The target is a DUF1292 domain-containing protein from Bacillota.

Target sequence: MKEDYGNDFVTIIDDEGNEFELELLDTIDYNGESYAAFLPTDMDEDDPDYGLILLNIVTDENGDELYESIDDDEKLEQVHQMFLTIFEAEADDEE

Starting antibody Fv, numbered sequentially along each chain: VH: QVQLVQSGAEVKKPGSSVKVSCKASGGTFSNSLFSWVRQAPGQGLEWMGGILAFSGTANYAQKFQGRVTITADESTSTAYMELSSLRSEDTAVYYCARFDLWKLIRFFWGQGTLVTVSS VL: DIVMTQSPDSLAVSLGERATINCKSSQSLSQRSRLPHYFAWYQQKPGQPPKLLIYWTSRRASGVPDRFSGSGSGTDFTLTISSLQAEDVAVYYCQQMRGIRVTFGQGTKVEIK

The predicted pose of the binder on its target:
């Protein structure tokens, strides 16, 4: 078994102890910060909460990477816009 | 809730142009990638080009480069495809398809627009 | 442009039997880490737009029966219908997307033997 694309799965536990399995799509570095884009694995596509999940990648005091919510709505919009520009870059470069 | 409604069928003469509209409802228009795909009778699906609604950035298949123009108008929630210098082999059903870049699930397809180029 | 080549071009399968359709891309769909490579399977019946079956290689779309499954990676992708039903007679297309650009396979016609 050589190629296992989309197998970068992460389990996130919310403040209530609920587990969510997410599939990693991509990571983005911007202004010295790192972000990750995920899709839920077990949510119905018709669920109004279904969609791209954007998280901050931070390093704890032990050097381990963690995923952290982006609680500031303004920041979340900025990260979302940044993610969208990746589609433009690939369109220009992949011709 | 997402719906795409295309303009009606057209009959065109060779050498003319056609502009097909695609009215979108539901979702957030600026989060959309609109794609245009055609299908000639008895043939497969052929991608013509697409546009990112938020920036107006468009990209076209090589085959159609120079003949096709794709635009998006947020104020009317409508995407357009214009094909010029029509030939009889351009007779096809033309589909618009919308991909929500926030959801990343699927293209939603319009009902299709038959364009007939009569020689 | 990434070329998507399906095999076979047509396929006749007895009711209740397994149908397998392959799609091969001219480039690996996973060589770039900075942009997702979307891969999907569609079903199309005469006079209708394409209907999504599988998105992101293996995720079944809402309302699609469990007998449809998708798998694959790199350049080789497969759509499987585990037990062919009469309503599955159609043409099937694979599709890749990277950025704005999309390509489709040439299609595979599935018929009942």
């Amino acid at each position: 078994m050589k190629e296992d694309y989309g197998n970068d799965f992460v389990t996130i536990i919310d403040d209530e102890g609920n587990e969510f399995e997410l599939e990693l799509l991509d990571t983005i570095d911007y202004n010295g910060e790192s972000y990750a884009a995920f899709l839920p694995t077990d949510m119905d596509e018709d669920d109004p909460d279904y969609g791209l999940i954007l998280l901050n990648i931070v390093t704890d005091e032990n050097g381990d990477e963690l995923y952290e919510s982006i609680d500031d709505d303004e920041k979340l919009e900025q990260v979302h816009q940044m993610f969208l520009t990746i589609f433009e870059a690939e369109a220009d470069d992949e011709e | 809730q997402v719906q795409l409604v295309q303009s009606g069928a057209e009959v065109k003469k060779p050498g003319s142009s056609v502009k097909v509209s695609c009215k979108a409802s539901g979702g957030t228009f600026s989060n959309s990638l609109f794609s245009w795909v055609r299908q000639a009778p008895g043939q497969g699906l052929e991608w013509m080009g697409g546009i990112l609604a938020f920036s107006g950035t468009a990209n076209y298949a090589q085959k159609f480069q120079g003949r096709v123009t794709i635009t998006a108008d947020e104020s009317t929630s409508t995407a357009y495809m214009e094909l010029s210098s029509l030939r009889s082999e351009d007779t096809a059903v033309y589909y618009c398809a919308r991909f929500d870049l926030w959801k990343l699930i699927r293209f939603f397809w319009g009902q299709g627009t038959l364009v007939t180029v009569s020689s | 442009d990434i070329v998507m080549t399906q095999s076979p071009d047509s396929l006749a399968v007895s009711l209740g039997e397994r149908a397998t359709i392959n799609c091969k891309s001219s480039q690996s769909l996973s060589q770039r880490s900075r942009l997702p490579h979307y891969f999907a399977w569609y079903q199309q019946k005469p006079g209708q737009p394409p209907k999504l079956l599988i998105y992101w290689t293996s995720r079944r779309a809402s309302g699609v029966p469990d007998r449809f499954s998708g798998s694959g990676s790199g350049t080789d992708f497969t759509l499987t219908i585990s037990s062919l039903q009469a309503e599955d007679v159609a043409v099937y297309y694979c599709q890749q997307m990277r950025g704005i650009r999309v390509t489709f396979g040439q299609g595979t016609k599935v018929e009942i033997k």

All structures and binding effects described here were predicted by computation, not measured.

Round 1 combined heavy-chain L52Y with light-chain S62F and gave a far poorer predicted binder, so the starting design remained the reference. The leucine had rested against target F87 and E88, while the serine's backbone had hydrogen-bonded to target E45. No reliable pose emerged afterward. Either ring may have been too bulky, but their effects could not be separated.

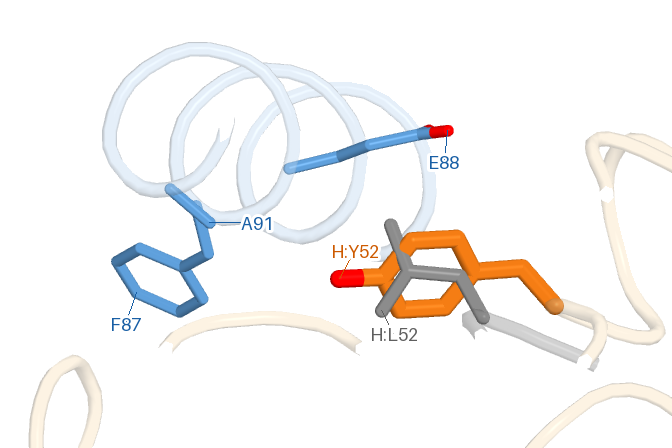
Heavy-chain L52Y beside target F87, E88 and A91, with the old side chain gray, the new one orange and target residues blue. Here and below, any dashes link polar atoms that lie close in one sampled model; only those that persist from model to model count as bonds in the text.

In round 2, light-chain L35W was predicted to boost binding and became the reference. Leucine had touched target I86 and F87; tryptophan kept both and reached F83, probably covering this hydrophobic helix face more fully. Heavy-chain L101 and W102 also gained hydrogen bonds to target H80.

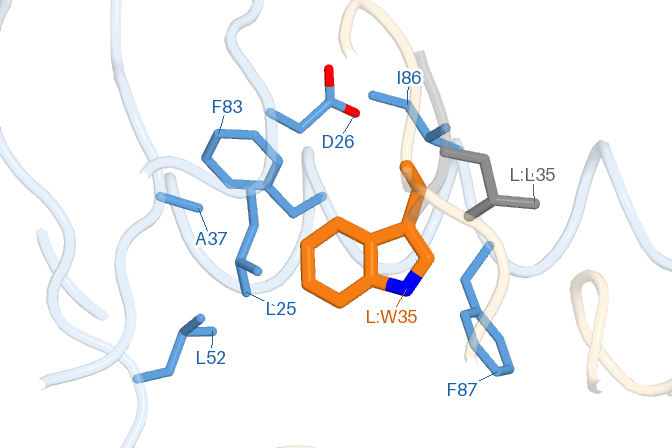
Light-chain L35W among target L25, F83, I86 and F87.

Round 3, heavy-chain W102I with light-chain R98E, was computed to be unfavorable and was dropped. The tryptophan had nestled among target L52, L54, L76 and H80, and the arginine had formed salt bridges with target E90 and D93. The new pose was uncertain, leaving lost packing and repulsion between acidic groups as plausible causes.

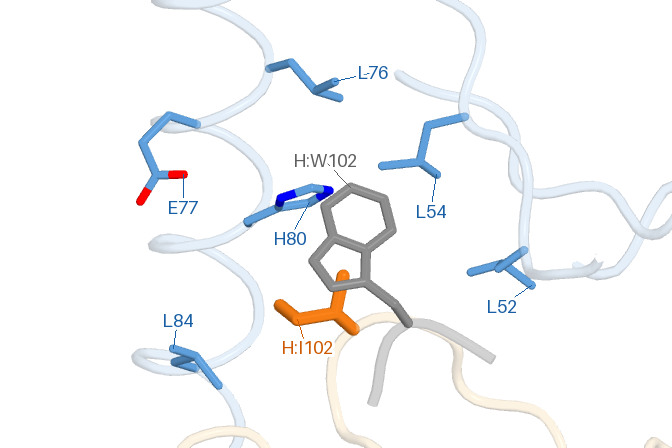
Heavy-chain W102I near target L52, L54, L76 and H80.

With light-chain W35L/P36A in round 4, the modelled interaction stayed about the same, and the reference stood. Leucine retained contact with target F83 and F87, lost I86, and gained packing and a backbone hydrogen bond with L25. Light-chain position 36 traded target L25 for E90. The new contacts may have offset the loss of the large ring.

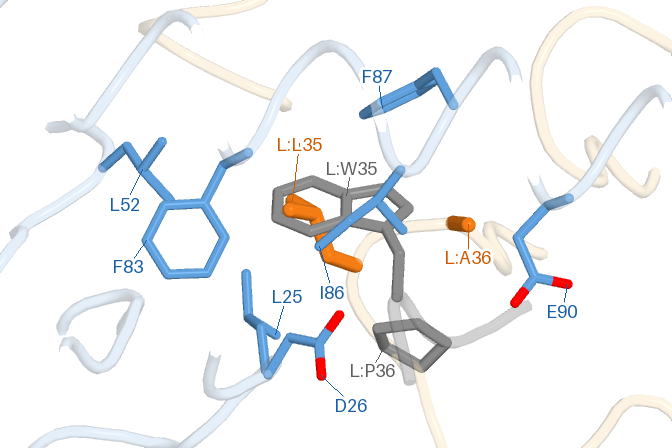
Light-chain W35L/P36A with target L25, F83, I86, F87 and E90.

Heavy-chain S55I, in round 5, was predicted to diminish binding and was discarded. Serine had hydrogen-bonded to target E88, whereas isoleucine only leaned against it. That limited nonpolar contact apparently did not repay the loss of the hydroxyl.

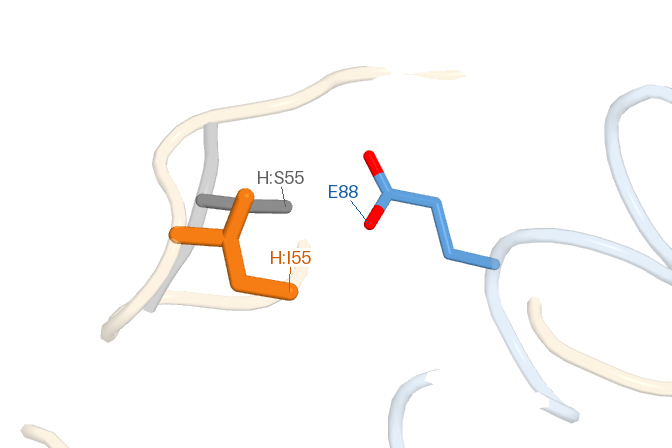
Heavy-chain S55I next to target E88.

Round 6 introduced heavy-chain L52K, and the modelled interaction got much weaker, so leucine stayed. Although target E88 offered an opposite charge, the variant had no dependable pose. Leucine's fit against target F87 and E88 probably mattered more than a possible salt bridge.

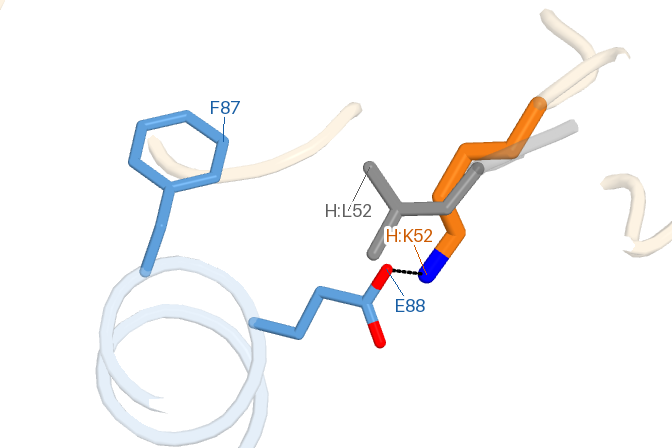
Heavy-chain L52K beside target F87 and E88.

In round 7, light-chain Y55K was computed to be strongly unfavorable and was rejected. This framework tyrosine had only grazed target E45 and Y50, and the lysine variant could not be placed reliably, so the contacts did not explain the loss. The ring may have supported the neighboring binding loops.

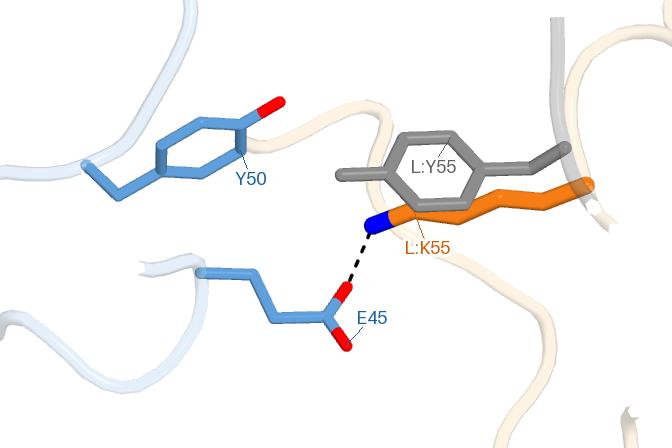
Light-chain Y55K near target E45 and Y50.

Round 8, heavy-chain T57R/K103R, left predicted binding about level and was not kept. Heavy-chain R57 replaced a hydrogen bond to target E88 with salt bridges to E88 and D92. Heavy-chain R103 bonded to the target backbone at E45, D47 and P48 as well as Y50. The cost of desolvating and ordering long charged side chains may have canceled these gains.

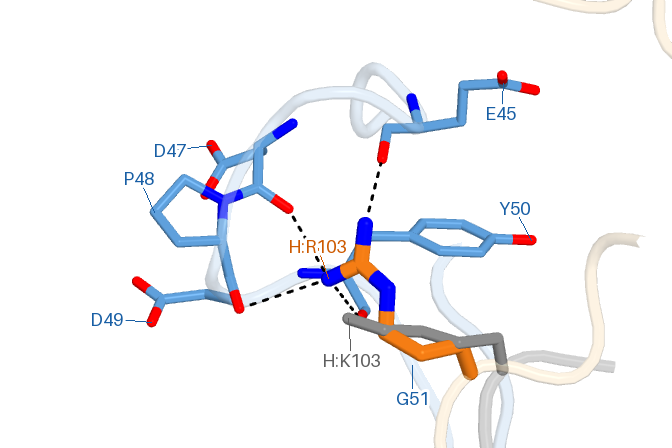
Heavy-chain K103R along target E45, D47, P48 and Y50.

Heavy-chain S55F in round 9 was computed to be roughly neutral, leaving the reference in place. The hydrogen bond to target E88 disappeared, but the ring spread across L84, T85 and E88, while heavy-chain F54 shifted from target L84 to Q81. Broader packing than isoleucine had offered seemed to compensate for the missing bond.

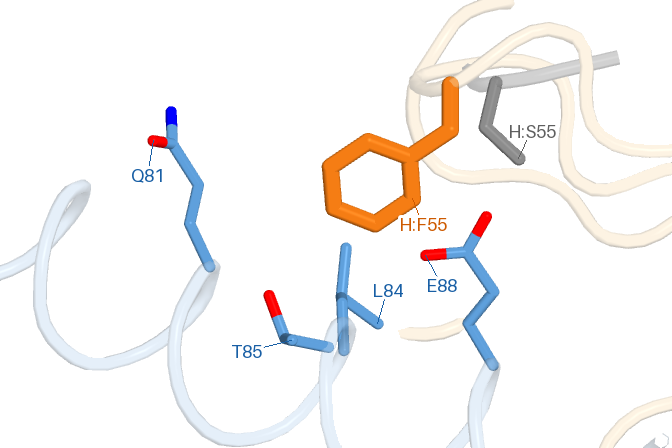
Heavy-chain S55F with target Q81, L84, T85 and E88.

Round 10 tested light-chain P36A alone and yielded a better predicted binder, the new reference. Proline had touched target L25, whereas alanine met F87, and light-chain S33 gained a hydrogen bond to target D26. Removing proline's constraint may have let CDR-L1 settle more closely. Set beside round 4, this suggested that light-chain A36 and W35 each contributed.

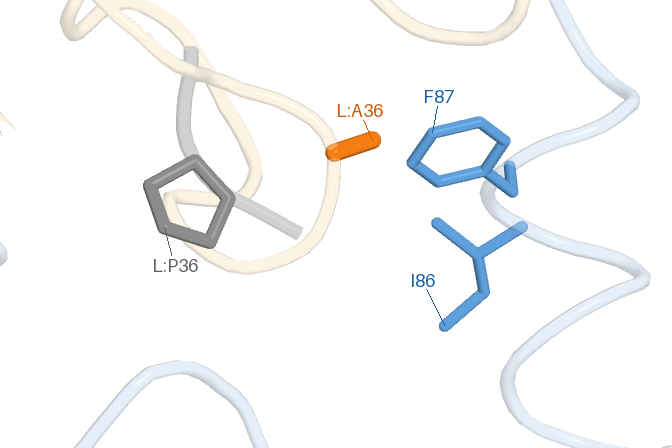
Light-chain P36A near target I86 and F87, with the old binder laid onto the new pose.

Round 11 paired heavy-chain W102F with light-chain W35L; the modelled interaction got weaker, and both tryptophans stayed. Phenylalanine kept the backbone bond to target L52 but lost packing against L52, L54 and L76 and the hydrogen bond to H80. Leucine still touched target L25, F83 and F87, but gave up D26, L52, L84, I86 and the hydrogen bonds to the target backbone. Both smaller residues probably underfilled their sites.

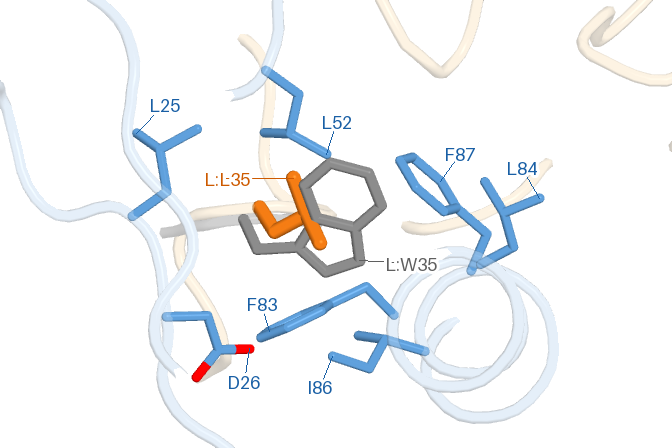
Light-chain W35L among target L25, D26, L52, F83, L84, I86 and F87.

Light-chain R59Y/G99R, in round 12, was predicted to diminish binding and was set aside. Light-chain R59 had formed a salt bridge with target E23 and hydrogen bonds with Y50 and the P40 backbone; tyrosine held no lasting contact. The new arginine reached target I86, F87 and A89, where glycine had offered little, but the pose shifted. The lost polar network was a likely cause, though not an isolated one.

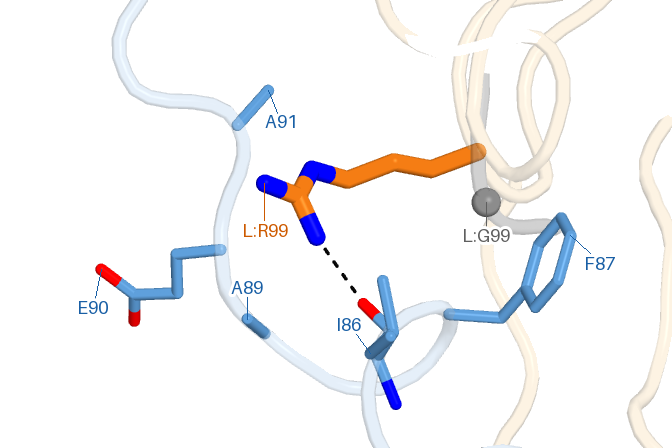
Light-chain G99R beside target I86, F87, A89 and E90.

In round 13, heavy-chain I105V with light-chain R101H was computed to be favorable, and both changes entered the reference. Valine lay against target E45 and Y50 just as isoleucine had. Histidine gave up a salt bridge to target D93 and only brushed A91. These contacts did not account for the gain, and neither change could be credited alone.

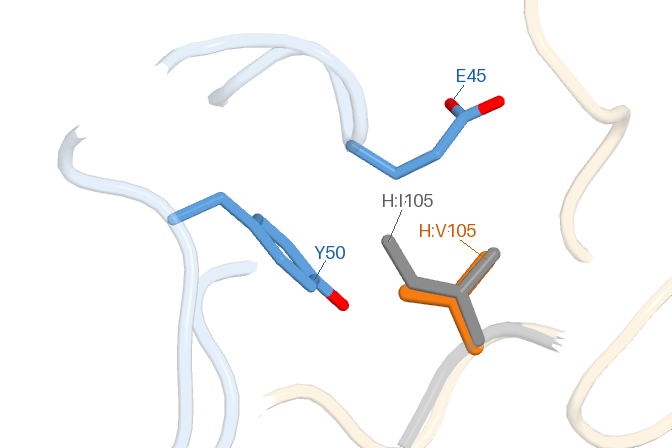
Heavy-chain I105V next to target E45 and Y50.

Round 14, heavy-chain F54Y/S55L, produced a comparable predicted binder and was not carried forward. Tyrosine kept the contact with target L84 and added a hydrogen bond to Q81, while leucine exchanged the hydrogen bond to target E88 for packing. The polar gain and loss may have balanced.

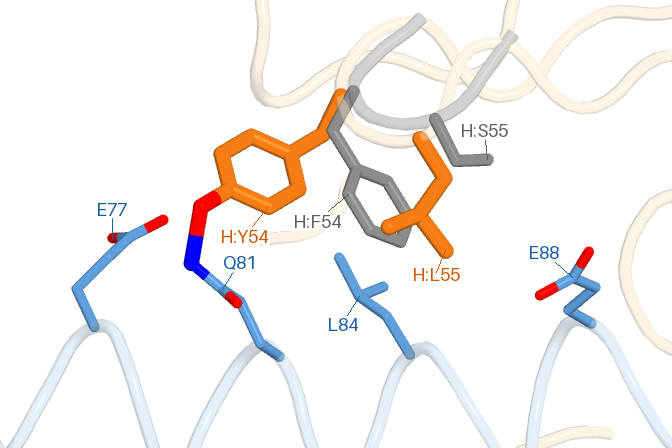
Heavy-chain F54Y/S55L with target E77, Q81, L84 and E88.

With light-chain R59I/R60E in round 15, the modelled interaction got weaker, and the reference held. Isoleucine lost the arginine's links to target E23, P40 and Y50, while light-chain position 60 only skimmed target E45 before and after. This again pointed to light-chain R59, although adding a glutamate near an acidic surface could also have hurt.

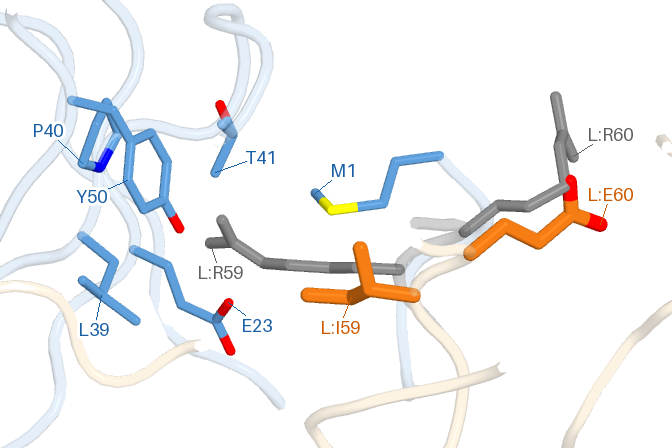
Light-chain R59I/R60E near target E23, L39, P40 and Y50.

Round 16 joined heavy-chain L101M to light-chain Q31E; the pair was predicted to boost binding and was adopted. Methionine preserved leucine's packing against target L84 and F87 and its backbone bond to H80. Neither residue at light-chain position 31 engaged the target consistently. Light-chain I100 gained contact with target F87, hinting at a subtle repacking that could not be assigned to either change.

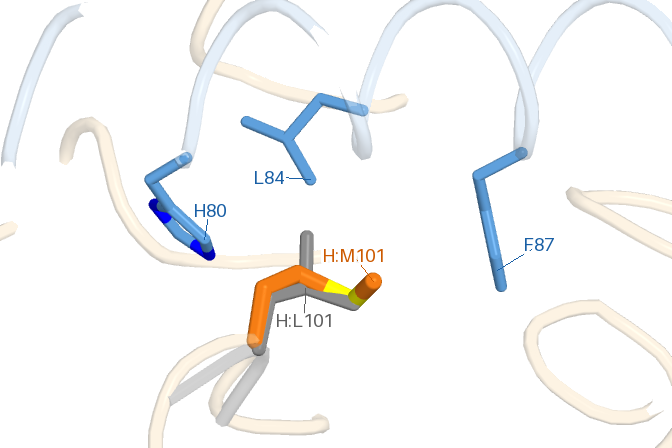
Heavy-chain L101M beside target H80, L84 and F87.

Round 17, heavy-chain W102V with light-chain E31Y, gave a poorer predicted binder and was dropped. Valine kept only the backbone bond to target L52, losing the indole's contacts with L52, L54, L76 and H80. Tyrosine made merely a glancing contact with target M1. The vacated tryptophan site was the likelier explanation.

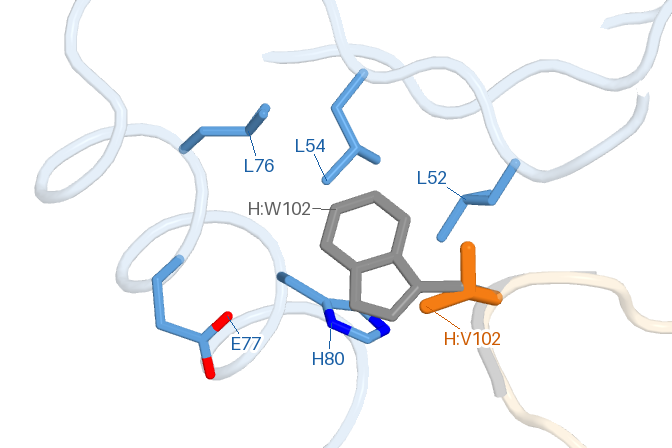
Heavy-chain W102V among target L52, L54, L76 and H80.

The best design overall was the reference from round 16, carrying heavy-chain L101M/I105V and light-chain Q31E/L35W/P36A/R101H. It was a far better predicted binder than the start, with a confidently modelled interface.

Final sequence: VH: QVQLVQSGAEVKKPGSSVKVSCKASGGTFSNSLFSWVRQAPGQGLEWMGGILAFSGTANYAQKFQGRVTITADESTSTAYMELSSLRSEDTAVYYCARFDMWKLVRFFWGQGTLVTVSS VL: DIVMTQSPDSLAVSLGERATINCKSSQSLSERSRWAHYFAWYQQKPGQPPKLLIYWTSRRASGVPDRFSGSGSGTDFTLTISSLQAEDVAVYYCQQMRGIHVTFGQGTKVEIK

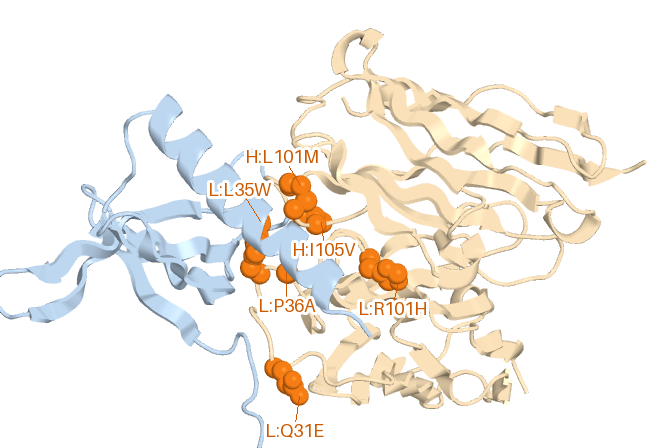
The whole final complex, with the target pale blue, the binder pale orange and side chains that differ from the start as orange spheres.

The predictions favored large aromatic anchors on this target's hydrophobic surface: light-chain W35 between target L25 and the F83–F87 helix face, and heavy-chain W102 against target L52, L54, L76 and H80. Around these, they preferred alanine to proline at light-chain position 36 and accommodated aliphatic residues at heavy-chain positions 52, 101 and 105. The acidic rim was served by well-placed polar groups, notably light-chain R59 at target E23 and the heavy-chain S55 and T57 hydroxyls at target E88, although those hydroxyls could sometimes be replaced at no predicted cost.

The predictions argued against lysine at heavy-chain position 52 or light-chain position 55, and against isoleucine at heavy-chain position 55. On the evidence of paired changes, they also disfavored shrinking heavy-chain W102 or replacing light-chain R59. Despite the target's acidity, extra positive charge did not improve predicted binding; the clearest gains appeared to come from a closer hydrophobic fit.